Interviewer: The target is a DUF1934 domain-containing protein from Veillonella: MEQIKRKDETLYIGSDWSRVYEIKGMDLKDATAICKFRDTNDTLLIEAECTIQDNRIYLTVKSALSLKIPRGVKQGKYDIFLIGNTYTYKIMMGSITFIPDVSMH

The starting nanobody, numbered sequentially, is: QVQLVESGGGLVQPGGSLRLSCAASGFIFSEYVMYWVRQAPGKGPEWLSHMTSAQLTKKYTDSVKGRFTISRDNAKNTLYLQMNSLKPDDTAVYYCVAFDPSSRPRYYWGQGTQVTVSS

Computed backbone of the complex, before any changes:
Amino acid sequence: MEQIKRKDETLYIGSDWSRVYEIKGMDLKDATAICKFRDTNDTLLIEAECTIQDNRIYLTVKSALSLKIPRGVKQGKYDIFLIGNTYTYKIMMGSITFIPDVSMH
Amino acid sequence: QVQLVESGGGLVQPGGSLRLSCAASGFIFSEYVMYWVRQAPGKGPEWLSHMTSAQLTKKYTDSVKGRFTISRDNAKNTLYLQMNSLKPDDTAVYYCVAFDPSSRPRYYWGQGTQVTVSS
């Protein structure tokens, strides 16, 4: 398993947000991915929809879900866990900036 | 403090069924990944199944797929394992395990419940 990667992110509230990560050197059979977004006080804000196909992890935050992030929350953090029946790896983490939608849908 | 208490184990004949329960307290149950793990005498632990709450994902190892069903009741803070078509090879201590996928990730283990499948 690769080392934990740190990558800071930006999410535009009111727009779809998606990422795809390829995991090399292991079989993701029966694995689950979890991606949670938290504010700077560790309070859970939202959780991305995570799916795994072959060796790729697909993460999605639909625009409607991003609107549940409270107004005034501009900064947060996230991580991605890859969980199998015999293992758990934190594969990515970072800070995240939330950019408000100009039209405020 | 996290507490996990398994129950429902016992002696059952091959082909029989048992339902295990795990009562959880001391944490926000709906935010944790829950597992069933078993350990037979003289063997290492076998991680059988896990379940997330937010996505209702259920995963199983091949040895129990189709025979065992994991479920959870977040209102009662309880995890279940329905075990059907039991075989002598299923004899083991069965553990409930909780994992917090937070900034301080940890595994928490129950004390286990004995399941014995024998004629």

Designer: Every structure and effect here is computationally predicted, not measured.

Interviewer: Can you tell me whether Y35->F/S103->A makes this a weaker binder?

Designer: Not weaker, just about equivalent in the prediction, so the reference stays. In CDR1, F35 still touches target I83 but lacks the hydroxyl that bonded to target T88. In CDR3, A103 gives up a hydrogen bond to target D42. Neither bond seems essential.

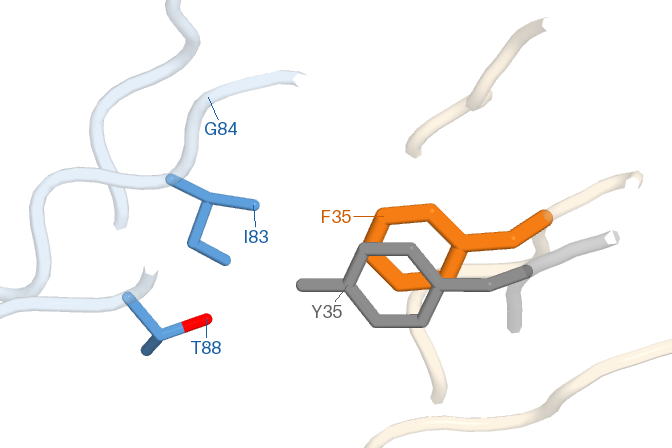
Y35->F beside target I83, G84 and T88, with old side chains gray, new ones orange and target residues blue. These views use one predicted model apiece and draw its polar contacts as dashes; only those that persist from model to model count as bonds in the text.

Interviewer: Judge K59->Y/Y107->N: does predicted binding drop?

Designer: Yes, it drops, with no reliable placement on the target. CDR2's K59 lies against target D30, and CDR3's Y107 hydrogen-bonds to target T88. Tyrosine removes a complementary charge, and asparagine may be too short to reach.

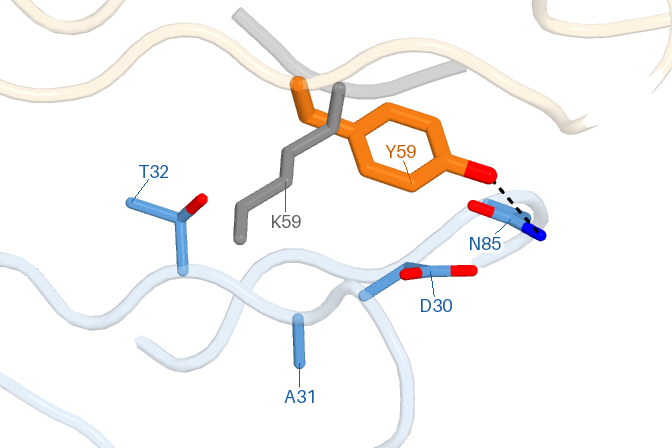
K59->Y near target D30, T32 and N85.

Interviewer: Is P101->F/S102->G/S103->G stronger or weaker than the reference?

Designer: Weaker, as modelled, and its position is uncertain. P101 rests on target F81, S102 only grazes the surface, and S103 bonds to target D42. Replacing rigid proline while adding glycines could loosen CDR3 too much.

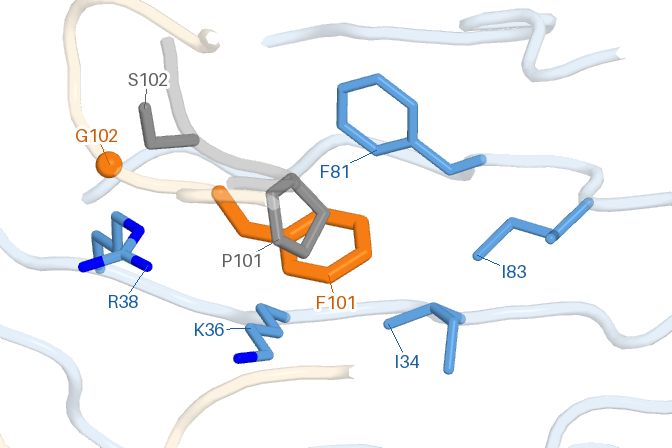
P101->F and S102->G near target I34, R38 and F81.

Interviewer: Does E31->Y/S103->E/Y107->F weaken the interaction?

Designer: Yes, the predicted interaction weakens, leaving no dependable pose. CDR1's E31 bonds to target K36 through its backbone, which tyrosine could also do. However, E103 may be repelled by target D42, and F107 cannot hydrogen-bond to target T88.

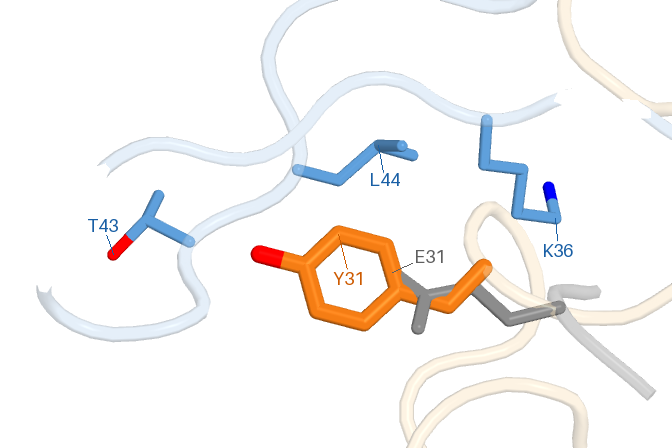
E31->Y near target K36, T43 and L44.

Interviewer: Might H50->T/T57->E make it a weaker binder?

Designer: Yes, a weaker one computationally, without a settled pose. In CDR2, H50 hydrogen-bonds to target T32 and N85, a span threonine probably cannot cover. T57 also touches target T32, and glutamate brings negative charge toward an already acidic area.

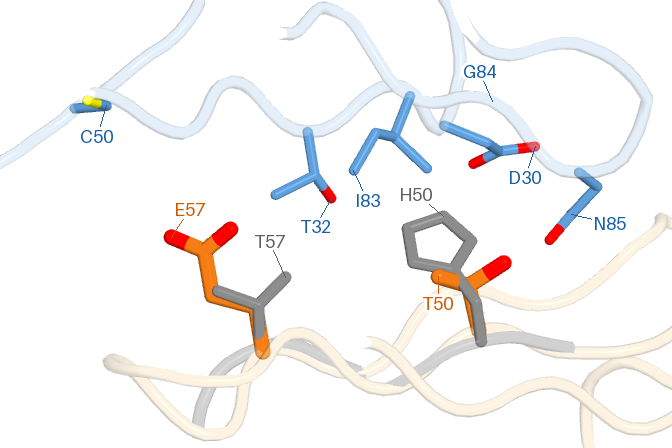
H50->T/T57->E overlaid on the reference pose, near target D30, T32 and N85.

Interviewer: With S103->N/P105->V, does binding fall?

Designer: Yes, predicted binding falls, and the docking becomes uncertain. Position 103 tolerated alanine earlier, so I suspect asparagine's extra bulk or the loss of P105, which lies against target F81 and stiffens CDR3.

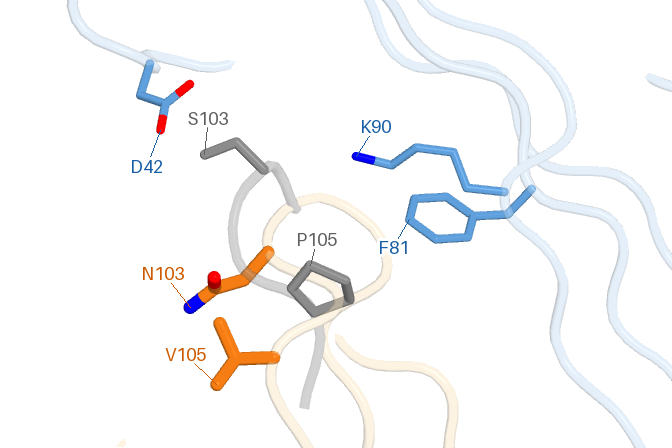
S103->N/P105->V overlaid on the reference pose, near target D42, F81 and K90.

Interviewer: Which describes E31->Q/P101->F/P105->I, stronger or weaker?

Designer: Weaker in the prediction, with no trustworthy placement. Both prolines touch target F81. Their replacements remain hydrophobic, so loop shape may matter more than greasiness, though Q31 also removes a negative charge near target K36.

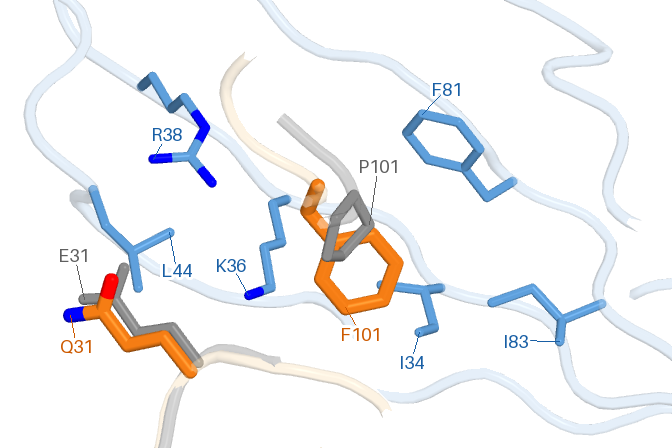
P101->F and E31->Q overlaid on the reference pose, near target K36, L44 and F81.

Interviewer: Does L56->G/S102->G/S103->G loosen the interaction?

Designer: No, the predicted interaction tightens greatly, and this becomes the reference. G102's backbone hydrogen-bonds to target R38, while G103 drops the bond to target D42. Binder L48 and H50 gain backbone bonds to target N85 as Y60 loses one, and Y35 loses its contacts.

Position 56 has no steady contact either way, so any effect there is probably conformational. The same CDR3 glycines fared worse alongside F101, suggesting they need P101, G56 or both.

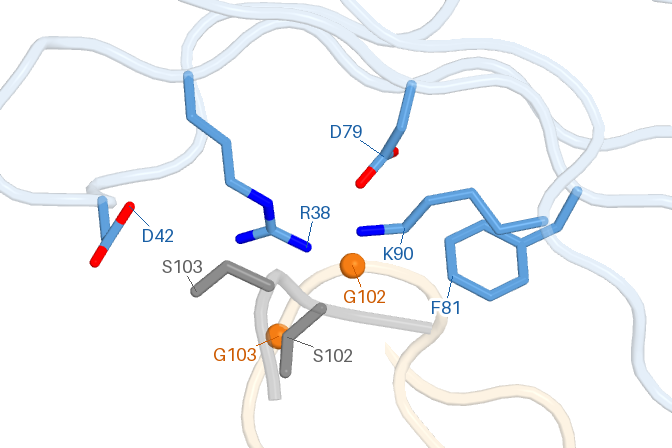
S102->G and S103->G near target R38, D42 and F81.

Interviewer: Would you say T52->L/P101->K makes it weaker?

Designer: Yes, far weaker by prediction, with no clear pose. CDR2's T52 touches target I34. P101 now nestles against target I34, F81 and I83, its backbone bonding to target R38. Lysine likely suits neither that hydrophobic patch nor the positive charges beside it.

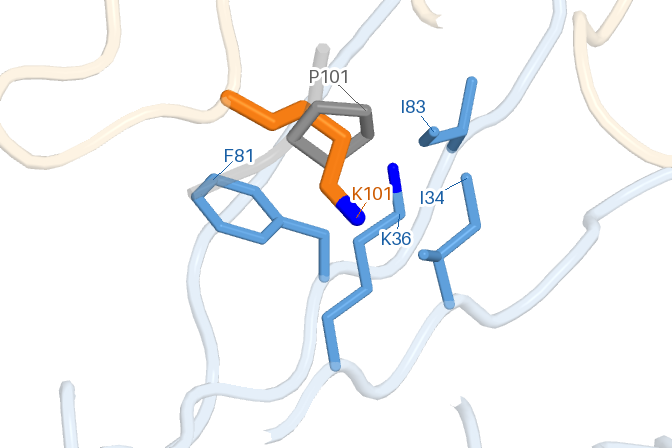
P101->K near target I34, K36, F81 and I83.

Interviewer: Judge E31->N/V33->G/H50->Y: does binding drop?

Designer: Yes, computed binding drops sharply, and placement is unreliable. E31 touches target K36 and L44, while V33 only brushes the surface, though it may support CDR1. Tyrosine may be too large to reproduce H50's bonds to target T32 and N85.

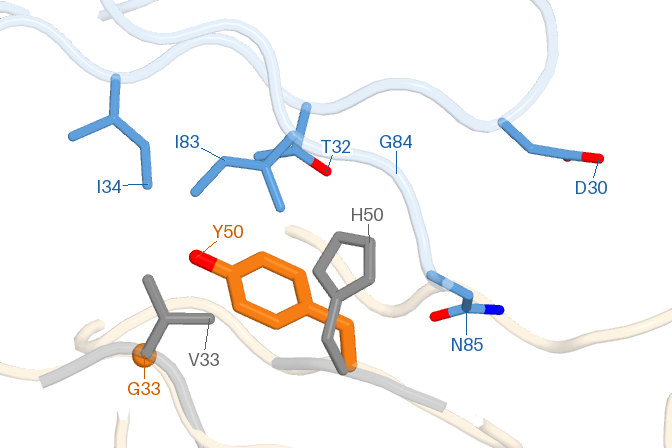
H50->Y and V33->G overlaid on the reference pose, near target T32, I34 and N85.

Interviewer: Is T52->D/P101->G/G102->F the stronger binder or the weaker?

Designer: Much the weaker, as predicted. F102 spreads across target K36, R38 and K77 through D79, but the backbone bond to target R38 disappears. G101 hardly reaches the hydrophobic patch, and D52 leaves target I34. The new contacts apparently cannot compensate.

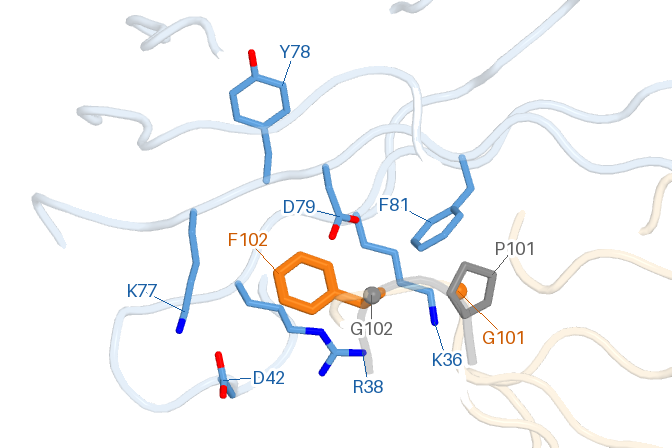
G102->F and P101->G near target K36, R38, D79 and F81.

Interviewer: Does Q55->L/D100->V/Y107->H weaken the interaction?

Designer: Yes, severely in the model, leaving no credible pose. CDR2's Q55 hydrogen-bonds to the backbone of target C50, and CDR3's D100 forms salt bridges with target K36 and R38. Hydrophobic side chains can do neither, and H107 may miss target T88.

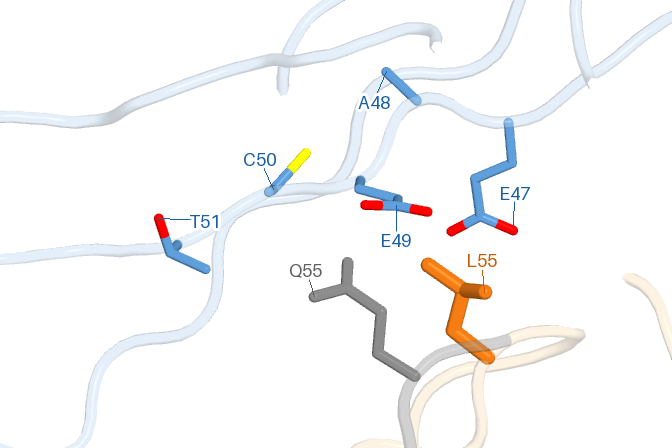
Q55->L near target E47, E49 and C50.

Interviewer: I wonder whether Q55->Y/K59->R/G102->H gives a weaker binder.

Designer: Yes, a far weaker one in prediction, with uncertain docking. Y55 replaces the amide bonding to target C50, R59 keeps the charge by target D30 but changes shape, and H102 may crowd target R38. I cannot separate their effects.

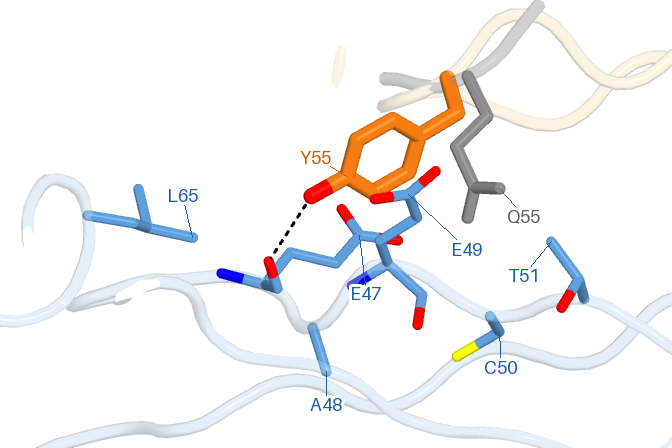
Q55->Y near target E49, C50 and L65.

Interviewer: Take Q55->W/F99->Y: does binding drop?

Designer: No, predicted binding climbs, making this the reference. W55 trades the target C50 bond for backbone bonds to target E47 and A48, and lies against target A48, E49 and L65. CDR3's Y99 touches target T88 as phenylalanine did.

Binder Y35 regains target I83, while L48 and H50 lose their backbone bonds to target N85. Tryptophan's broad ring and hydrogen-bond donor plausibly explain the gain, but Y99 could contribute.

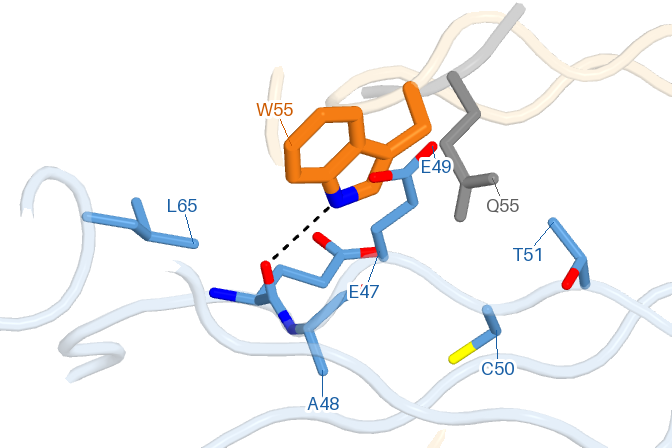
Q55->W near target E47, A48, E49 and L65.

Interviewer: Stronger or weaker with W55->Q/Y99->F/G102->S?

Designer: Far weaker, the prediction says, and without a stable placement. W55's contacts are removed, but there is more: this is the previous reference with only G102->S added. That design had a defined pose, so glycine seems important here, perhaps for the turn beside target R38.

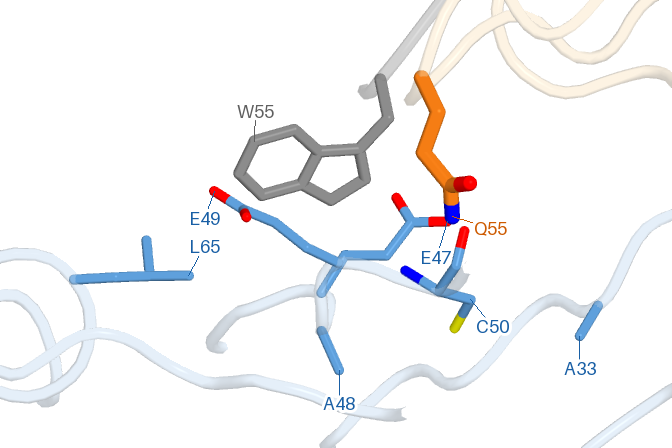
W55->Q near target E47, A48, E49 and L65.

Interviewer: Does A54->R/K59->D/D100->E weaken the interaction?

Designer: Yes, greatly, and the modelled binder sits differently. A54 touched target E47, K59 touched target D30, and D100 paired with target K36 and R38. None of the replacements holds a steady contact. Arginine may be too bulky, D59 repelled, or glutamate too long.

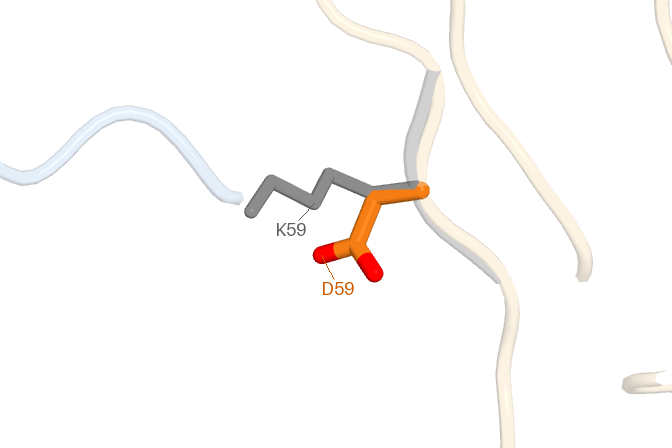
K59->D with the reference binder overlaid on the variant's pose, and no target residue close enough to draw.

Interviewer: Could T52->I/T57->R/P101->Y make it a weaker binder?

Designer: Yes, predicted to be much weaker, with no convincing pose. The threonines sit against target I34 and T32, where larger residues may not fit. Every variant replacing P101 has fared worse, though always with other mutations.

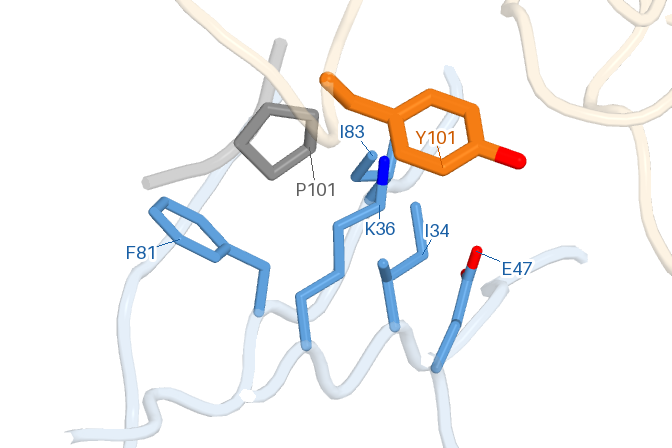
P101->Y near target I34, K36 and F81.

Interviewer: Judge W55->E/G103->P: does binding fall?

Designer: Yes, computed binding falls steeply, and the pose is unresolved. Glutamate removes the ring against target L65 and puts negative charge beside target E47 and E49. G103 only skims target R38, but proline could distort the loop.

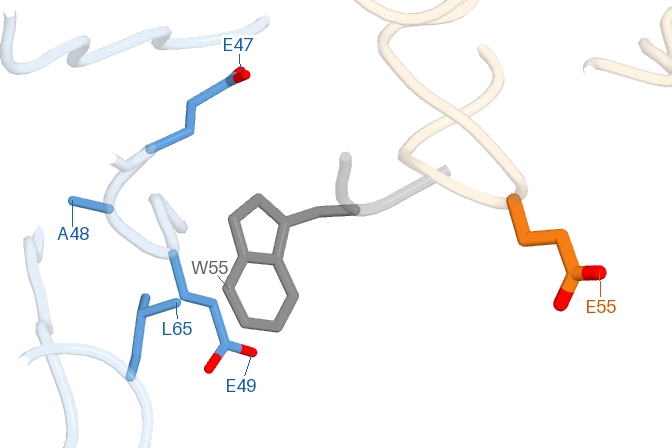
W55->E overlaid on the reference pose, near target E47, E49 and L65.

Interviewer: Which fits T52->E/Y107->W, stronger or weaker?

Designer: Far weaker in the model, with no secure placement. Glutamate puts a charge against hydrophobic target I34, and tryptophan lacks the hydroxyl Y107 offers target T88. Either could be responsible.

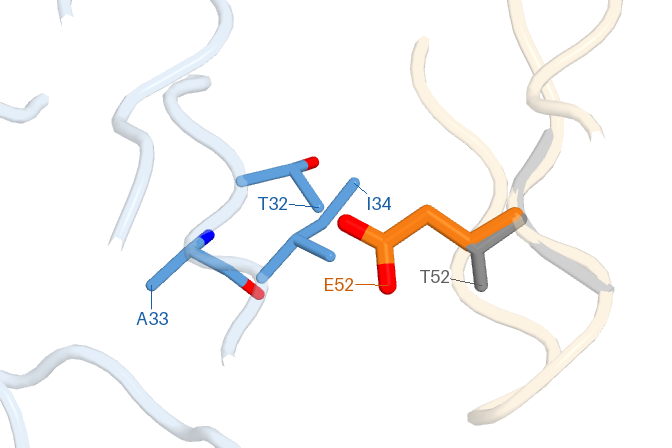
T52->E overlaid on the reference pose, near target T32, A33 and I34.

Interviewer: Which design is best overall?

Designer: The one carrying Q55->W/L56->G/F99->Y/S102->G/S103->G, with a confidently modelled interface and much stronger predicted binding than the start: QVQLVESGGGLVQPGGSLRLSCAASGFIFSEYVMYWVRQAPGKGPEWLSHMTSAWGTKKYTDSVKGRFTISRDNAKNTLYLQMNSLKPDDTAVYYCVAYDPGGRPRYYWGQGTQVTVSS

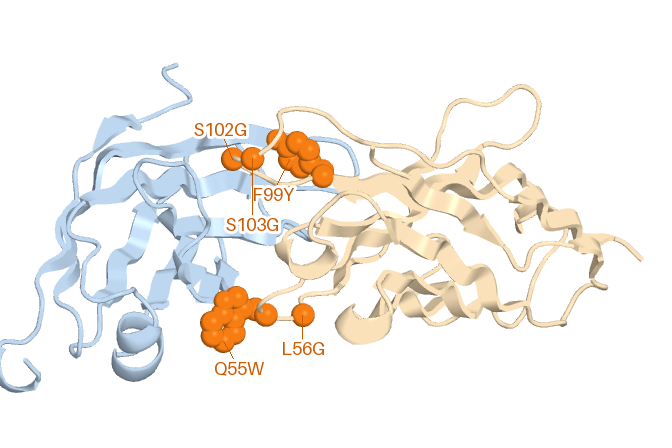
The final complex, with the target pale blue, the binder pale orange and changed side chains as orange spheres.

Interviewer: What does this target want from a binder?

Designer: The predictions favor a compact proline at 101 against target I34 and F81, aspartate at 100 for target K36 and R38, and glycines at 102 and 103, together with G56. In CDR2, they favor tryptophan at 55 by target A48 and L65, histidine at 50 bonding to target T32, small residues at 52, 54 and 57, and lysine at 59 by target D30. Tyrosines at 99 and 107 meet target T88.

They disfavor replacing the CDR3 prolines, crowding position 102, charging the hydrophobic patch, and putting acids beside the target's acids. Since mutations came in groups, most of these individual preferences remain inferences.